# Design review: a nanobody against a Brevibacillus OsmC-like protein

## The starting design and how it sat

The starting design was a 122-residue nanobody (VHH) directed at an OsmC-like protein from Brevibacillus. Nothing was measured in a laboratory: every structure was predicted, and each effect was judged from the model's assessment of the interface.

Target sequence, possibly one domain of the protein: MQFTQMNQNLQTTLPYGNLTISSDRQQGFKPIDLLVSAIAGCSQIVFTRILEKKRISYNSLTLHVDAVQSENAPNPLTKISLIYTITGSDLVQEKLDKALRLVPPNCTIIQSLHPNTEVVEQVIISKA

Starting nanobody: EVQLLESGGGLVQPGGSLRLSCAASGFTFKENFMSWVRQAPGKGPEWVSGIFFSSGSTYYADSVKGRFTISRDNSKNTLYLQMNSLRAEDTAVYYCAKDGPKRSAGQGSLYRGQGTLVTVSS

Predicted starting complex, target first:
């Protein structure tokens, strides 16, 4: 991959499209927001594959994310909470929790984080 | 040591109101997703409501939406559940819960208190 600086921002073309990275959210994506998005994306991809393998059918899945950075420079990510809301018929909380427990050890991005970074995940059954 | 102390439960008639409180200590309260979980006699745990720490966004089970309001006071390390228009089916032990330990997932990994009993009966 090649990245080019333009007006103190960084630009690249990825297979899906163009990406602009900036310290200013009005000019591009902040690095921390990209990191949080990569963690969320990896978690969701792994979780849905596990649900499919276990034959757990669902109607919708929504992921809500909160993240904490250290107050000490350089302000690393110290915690991320990932809360899924899932809808469907015949959902069983215990089965969902067992499936979700398999996500962190099988998620490349979570496994790439510093071991002390807290990653906590929950799944909540809701009606549409 | 994580401590969650629920209070405010009691006996109330259908249509009545209660406000639950949860005093939290032993962790950075303002950096935790907080929730209420309830368990009716002879049934498994049921998630009731949750509140995010950064956005303050709130989430409710369909069975309580429009009747219950979750809130938090980060200056007092306290979580609240305002329960209005109570019904007999709301009878349960209500638990305050926080996120589990690092690299954890699922309801079984949550830290929760001893609970407070809410009984809705004539």
């Amino acid at each position: 991959m090649q990245f080019t600086q333009m007006n103190q921002n960084l630009q690249t073309t990825l297979p899906y499209g163009n990406l602009t990275i900036s310290s200013d959210r009005q000019q591009g994506f902040k690095p921390i927001d990209l990191l949080v998005s990569a963690i969320a994306g990896c978690s969701q991809i792994v979780f849905t594959r596990i649900l499919e393998k276990k034959r757990i059918s669902y109607n919708s899945l929504t992921l809500h994310v909160d993240a904490v950075q250290s107050e000490n420079a350089p302000n690393p990510l110290t915690k991320i909470s990932l809360i899924y809301t899932i809808t469907g018929s015949d959902l069983v909380q215990e089965k969902l929790d067992k499936a979700l427990r398999l996500v962190p050890p099988n998620c490349t991005i979570i496994q790439s984080l510093h071991p002390n970074t807290e990653v906590v995940e929950q799944v909540i059954i809701s009606k549409a | 040591e994580v401590q969650l102390l629920e209070s405010g439960g009691g006996l109330v008639q259908p249509g009545g109101s209660l406000r639950l409180s949860c005093a939290a200590s032993g962790f950075t309260f303002k950096e935790n997703f907080m929730s209420w979980v309830r368990q009716a006699p002879g049934k498994g745990p049921e998630w009731v409501s949750g509140i995010f720490f950064s956005s303050g966004s709130t989430y409710y089970a369909d069975s309580v939406k429009g009747r219950f309001t979750i809130s938090r006071d980060n200056s007092k390390n306290t979580l609240y559940l305002q329960m209005n228009s109570l019904r007999a089916e709301d009878t349960a032990v209500y638990y305050c819960a926080k996120d589990g330990p690092k690299r954890s997932a699922g309801q079984g990994s949550l830290y929760r208190g001893q609970g407070t009993l809410v009984t809705v009966s004539s």

Numbering runs sequentially along each chain and follows no antibody scheme.

The nanobody lay across the target's β-strands. CDR3 ran alongside one of them, with binder Arg103, Ser104 and Gly106 pairing backbone to backbone with target Val119 and Glu121. Binder Ala105 and Gln107 reached a neighbouring helix, and binder Asp99 formed a salt bridge with target Lys79. CDR1 and CDR2 covered target His64, Asp66, Val68 and Ile83, while the framework met target Ile124 and Lys127.

## CDR2 and the middle of CDR3

The first variant, Phe52Met, replaced a CDR2 ring that rested on target His64, Asp66 and Ile83. It was predicted to strengthen binding and became the working design. Met52 kept those partners and added target Val65. Binder Tyr59 settled against target Ile83 and Thr85, although the side chain of binder Ser54 lost its hydrogen bond to target Asp66. Flexible methionine probably fitted this surface more easily than a rigid ring.

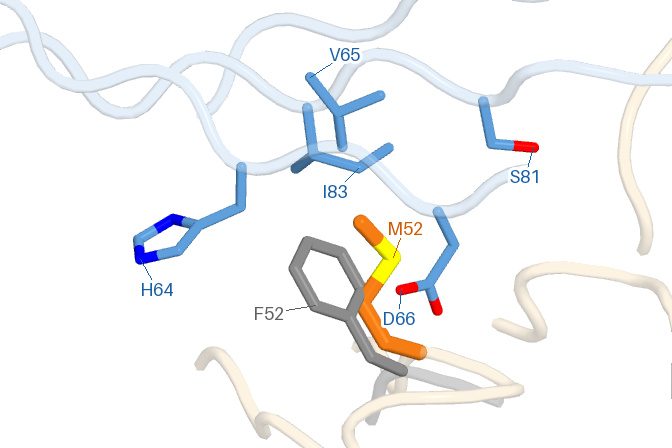
Phe52Met beside target His64, Val65, Asp66, Ser81 and Ile83, with the old side chain gray, the new one orange and target residues blue. Dashes in these pictures mark polar contacts in a single prediction; some don't hold up in repeat predictions, and the text doesn't count them.

Arg103Val altered a CDR3 residue that lay against target Ile110 and Val119 and hydrogen-bonded to the target backbone at His114 and Thr117. The mutation was expected to hurt badly and was set aside. The model could not place this variant reliably, so its contacts were unknown. Valine presumably lacked both the reach and the hydrogen-bond donors of arginine.

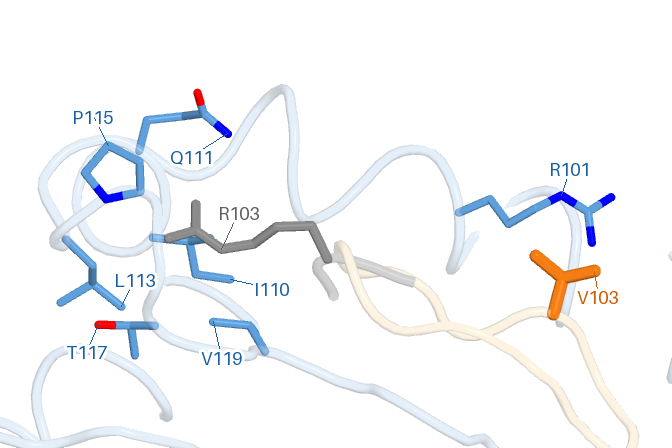
Arg103Val, overlaid on the earlier pose, with target residues including Ile110, Thr117 and Val119.

Pro101Leu/Lys102Tyr changed the preceding CDR3 residues. The proline only grazed target Val120, whereas the lysine hydrogen-bonded to target Asn116 and the Pro115 backbone and leaned on Glu118. Predicted affinity fell, and neither mutation was kept. No dependable pose emerged. Bulkier side chains may have disturbed the loop, but their separate effects could not be told apart.

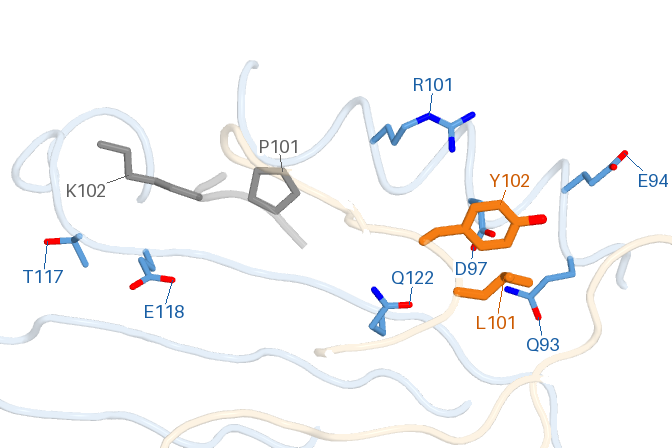
Pro101Leu/Lys102Tyr, overlaid on the earlier pose, with target residues including Asp97, Arg101, Thr117 and Glu118.

In CDR2, Ser54Lys replaced a serine that touched target Asp66 and bonded to it through its own backbone. This was expected to enhance affinity, and it joined the working design. Lys54 preserved those contacts and added a hydrogen bond to the backbone of target Ala67, while binder Met52 slipped off target His64. The added bond may have contributed, as may a positive charge near the aspartate, though no salt bridge appeared.

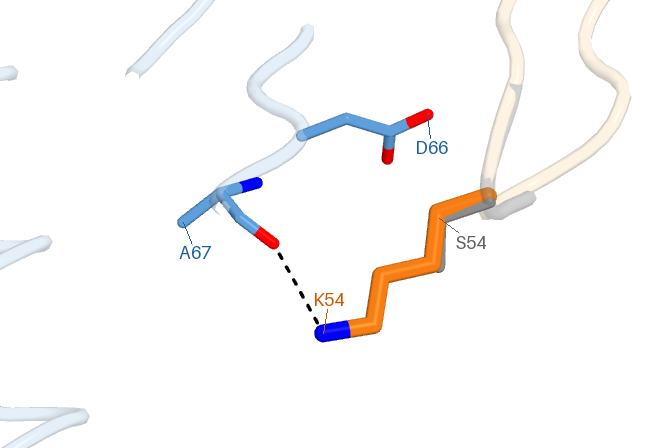
Ser54Lys with target Asp66 and Ala67.

## CDR3 near the target helices

Ser109Arg put a long, positive side chain where the binder's serine had only brushed target Gln122. Predicted binding was essentially unchanged, so serine stayed. The arginine sat close to the like charge of target Arg101, and binder Gly106 and Gln107 lost their backbone bonds to target Gln122. New contacts from binder Lys102 to target Thr117 and from binder Arg103 to the backbone of target Ile110 may have offset those costs.

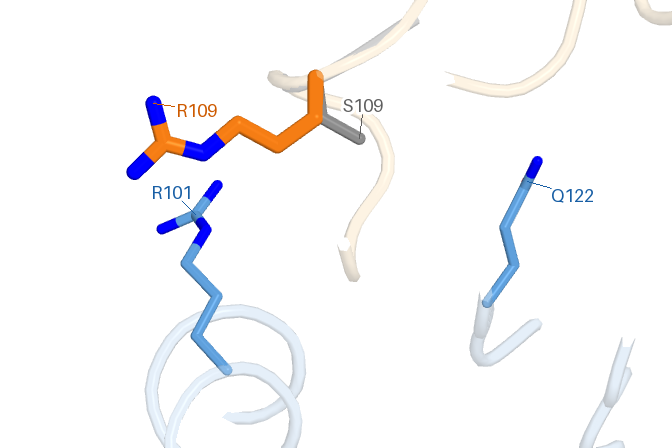
Ser109Arg with target Arg101 and Gln122.

Arg103Trp offered a large aromatic group in place of the arginine that contacted target Ile110, His114, Thr117 and Val119. It was predicted to weaken binding and was not adopted. The nanobody shifted, leaving the tryptophan with only a glancing contact to target Arg101. Binder Lys98 gained a salt bridge to target Glu118, but hydrogen bonds to target Lys79, Asn116 and Lys127 were lost. Together with the valine result, this suggested that hydrophobic bulk could not substitute for arginine's bonds to the target backbone.

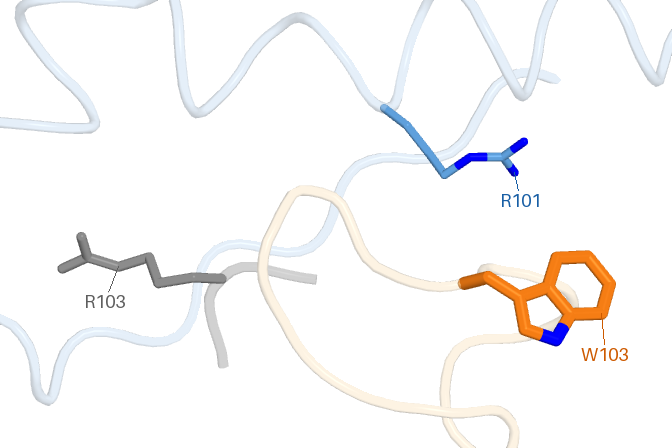
Arg103Trp near target Arg101, with the earlier binder overlaid on the new pose.

## The strand surface and the start of CDR3

Phe53Arg exchanged a CDR2 ring that covered target Asp66, Val68 and Ser81, at a position whose backbone also bonded to that aspartate. A large loss of affinity was predicted, and phenylalanine remained. With no trustworthy pose, the cause could only be inferred: the patch seemed to need a nonpolar ring more than a charge complementary to the aspartate.

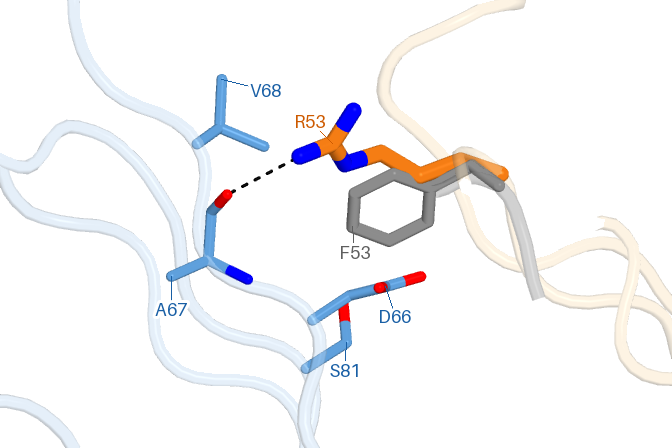
Phe53Arg with target Asp66, Ala67, Val68 and Ser81.

Pro101Gly removed the CDR3 proline that skimmed target Val120. The change was expected to help and was carried forward. Glycine made only marginal contact with target Glu118 and Val120. Binder Lys102 lost interactions with target Asn116 and Glu118, and binder Asp99 came near the like charge of that glutamate. These contacts did not explain the gain, although a freer backbone might have eased strain in the loop.

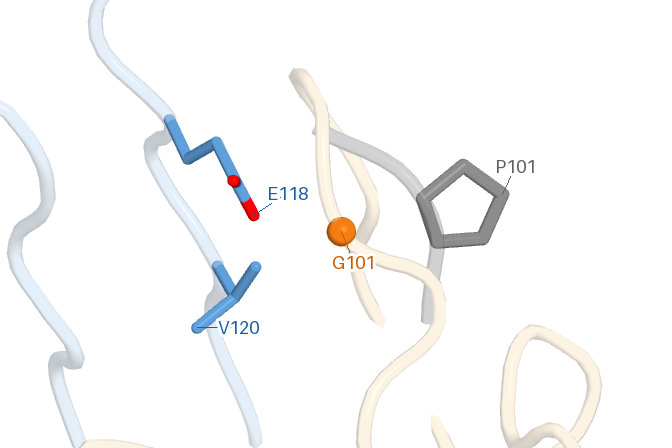
Pro101Gly with target Glu118 and Val120.

Asp99Lys/Ser104Val reversed the charge of the binder residue paired with target Lys79, and replaced a serine whose backbone bonded to target Val119 and Glu121. The pair was predicted to weaken binding sharply and was dropped. The salt bridge disappeared, and binder Val104 left the strand, ending up just within reach of target Pro105. Binder Ala105 came off the helix, and binder Gly106 lost its pairing with target Glu121. Either the reversed charge or the branched side chain could have dislodged CDR3.

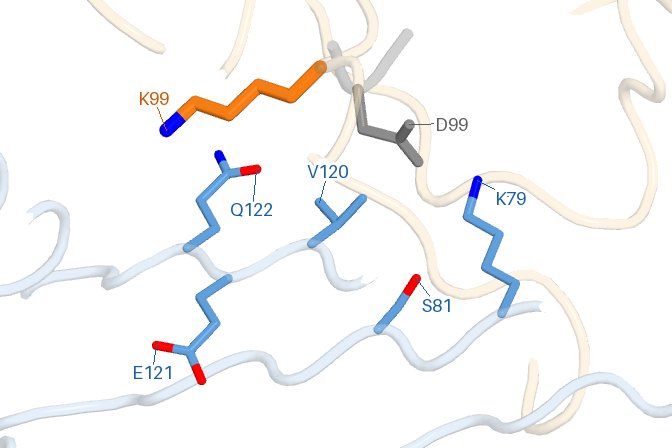
Asp99Lys with target Lys79, Ser81, Val120, Glu121 and Gln122.

## CDR2 and its flanks, with CDR3 positions 107 and 102

Lys54Leu/Gln107Leu made two polar binder positions hydrophobic. The lysine had contacted target Asp66 and Ala67, while the glutamine lay against target Gln93 and bonded through its backbone to target Asp97 and Gln122. This variant was expected to reduce affinity, and the working design stood. The leucines kept the contacts with the target aspartates but lost those with Ala67, Gln93 and Gln122. Leucine was plausibly a poor match for these largely polar surroundings, though either mutation could have been responsible.

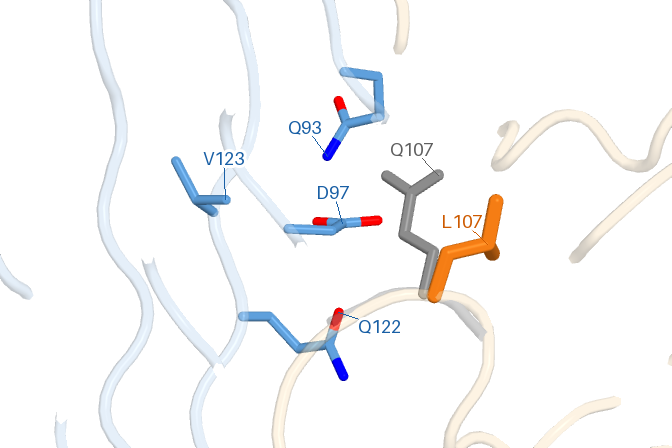
Gln107Leu with target Gln93, Asp97, Gln122 and Val123.

Phe53His substituted a smaller, polar ring for the one spanning target Asp66, Val68 and Ser81. Modelled binding weakened, so it was not retained. Histidine hydrogen-bonded to target Ser81 but gave up the contact with Val68 and the backbone bond to Asp66. It cost less than arginine had, consistent with a site that favored a flat ring, preferably a nonpolar one.

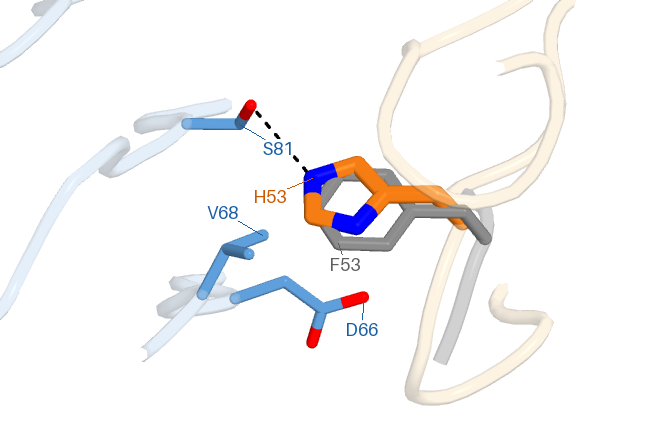
Phe53His with target Asp66, Val68 and Ser81.

Ser57Ile/Lys102Gly combined mutations in CDR2 and CDR3. The serine scarcely reached target His64, and the lysine by now used only its backbone to bond with target Glu118 and Val119. Together they were predicted to enhance affinity, and both entered the working design. Binder Ile57 rested against target His64, and binder Gly102 kept the pairing with target Val119. Better packing, a more adaptable loop or both could have accounted for the gain, since neither mutation was tried alone.

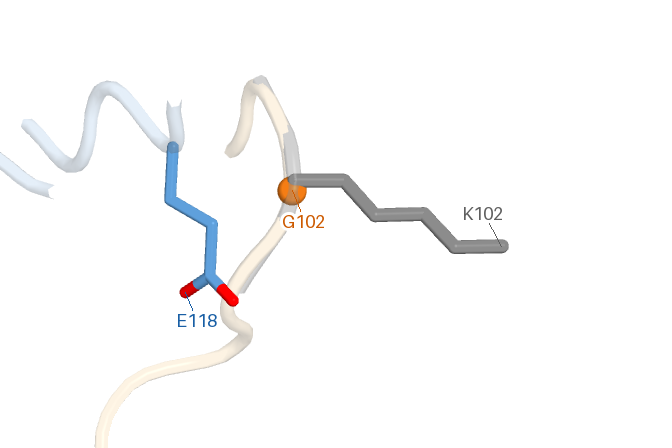
Lys102Gly with target Glu118.

## CDR1 and the two ends of CDR3

Phe33Pro replaced the CDR1 ring that bridged target Ile83 and Gln122. Predicted affinity dropped steeply, and the variant was discarded. Proline touched target Ser81 instead, and the disturbance spread to CDR3. Binder Asp99 lost its salt bridge, binder Ser104 lost its pairing with target Val119, and binder Arg103 picked up contacts with target Gln111 and Leu113. Losing the ring while constraining the backbone probably changed how the loops sat together.

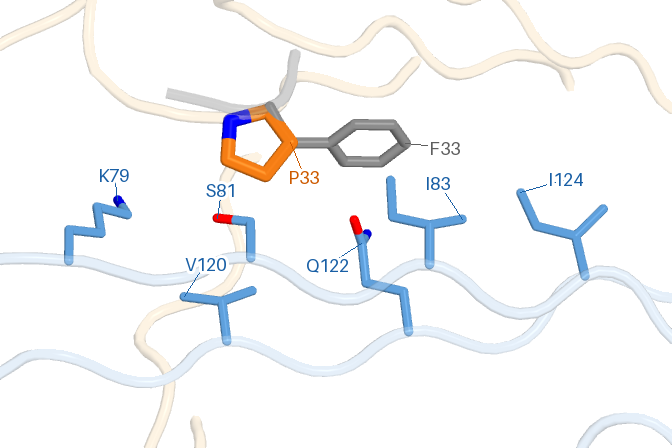
Phe33Pro with target residues including Lys79, Ser81, Ile83 and Gln122.

Phe33Leu put an aliphatic side chain at the same site between target Ile83 and Gln122. It was expected to hurt, though less than proline, and phenylalanine was kept. Leucine held on to the isoleucine but no longer reached the glutamine, suggesting that the ring's breadth mattered as well as its hydrophobicity.

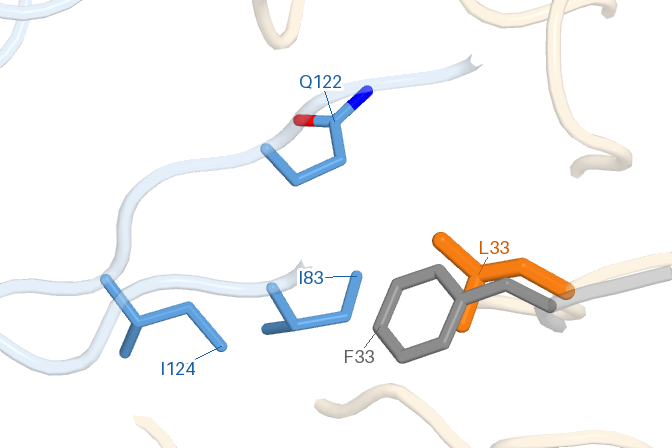
Phe33Leu with target Ile83, Gln122 and Ile124.

Ser109Asp introduced a negative charge at the binder serine that lightly touched target Gln122. The predicted effect was neutral, and the mutation was left out. Aspartate formed a salt bridge with target Arg101, to which binder Ala105 also gained a backbone bond, while binder Gln107 lost its bond to target Gln122. Since neither charge changed the outcome here, the position was probably peripheral, with water damping its electrostatic contribution.

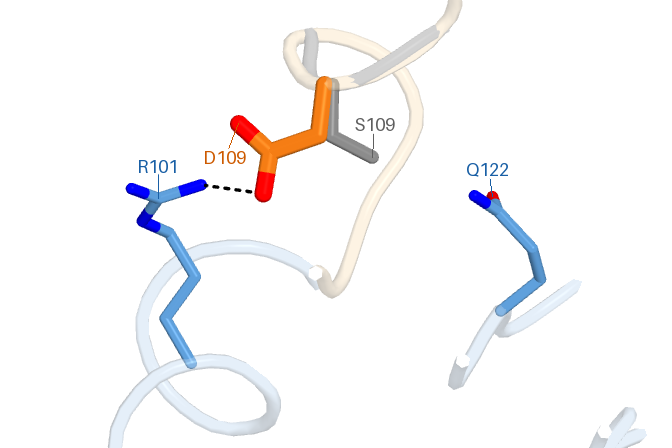
Ser109Asp with target Arg101 and Gln122.

Asp99Thr/Ser104Met neutralized the binder's partner for target Lys79 and enlarged the residue paired with target Val119 and Glu121. The combination was expected to reduce affinity greatly and was rejected. Threonine still touched target Val120 but made no salt bridge. Methionine lost the strand pairing and merely grazed target Pro105, and binder Ala105 parted from target Leu100, Arg101 and Glu121. The resemblance to Asp99Lys/Ser104Val suggested that CDR3 depended on the aspartate, the small serine or both.

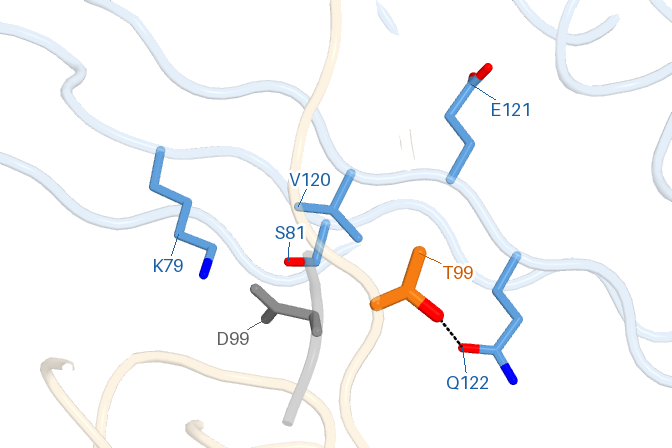
Asp99Thr with target Lys79, Ser81, Val120, Glu121 and Gln122.

## The interface as a whole

The highest-ranked design carried Phe52Met/Ser54Lys/Ser57Ile/Pro101Gly/Lys102Gly. It was predicted to bind much more strongly than the starting nanobody, and its interface was modelled with confidence.

Its sequence: EVQLLESGGGLVQPGGSLRLSCAASGFTFKENFMSWVRQAPGKGPEWVSGIMFKSGITYYADSVKGRFTISRDNSKNTLYLQMNSLRAEDTAVYYCAKDGGGRSAGQGSLYRGQGTLVTVSS

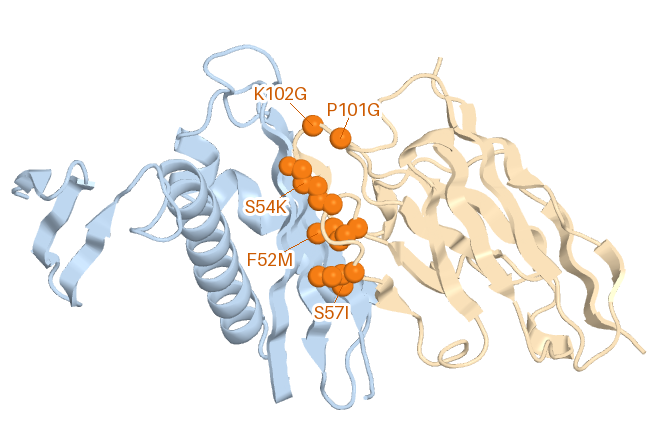
The whole final complex, with the target pale blue, the binder pale orange and side chains that differ from the start as orange spheres.

The predictions favored a CDR3 paired along target Val119 to Glu121, with binder Arg103 reaching the target backbone at His114 and Thr117. They also favored keeping acidic binder Asp99, opposite target Lys79, together with small binder Ser104, though these were only ever changed jointly. Glycine suited binder position 101, and was accepted at 102 alongside Ser57Ile.

Over target His64, Asp66, Val68 and Ile83, the preferred binder had phenylalanines at 33 and 53, flexible methionine at 52, lysine at 54 and possibly a hydrophobic residue at 57. Charge at binder position 109 brought no predicted benefit. The changes to avoid in the binder were hydrophobic replacements for Arg103, polar or charged residues at 53, loss of the ring at 33, paired leucines at 54 and 107, and added bulk across 101 and 102.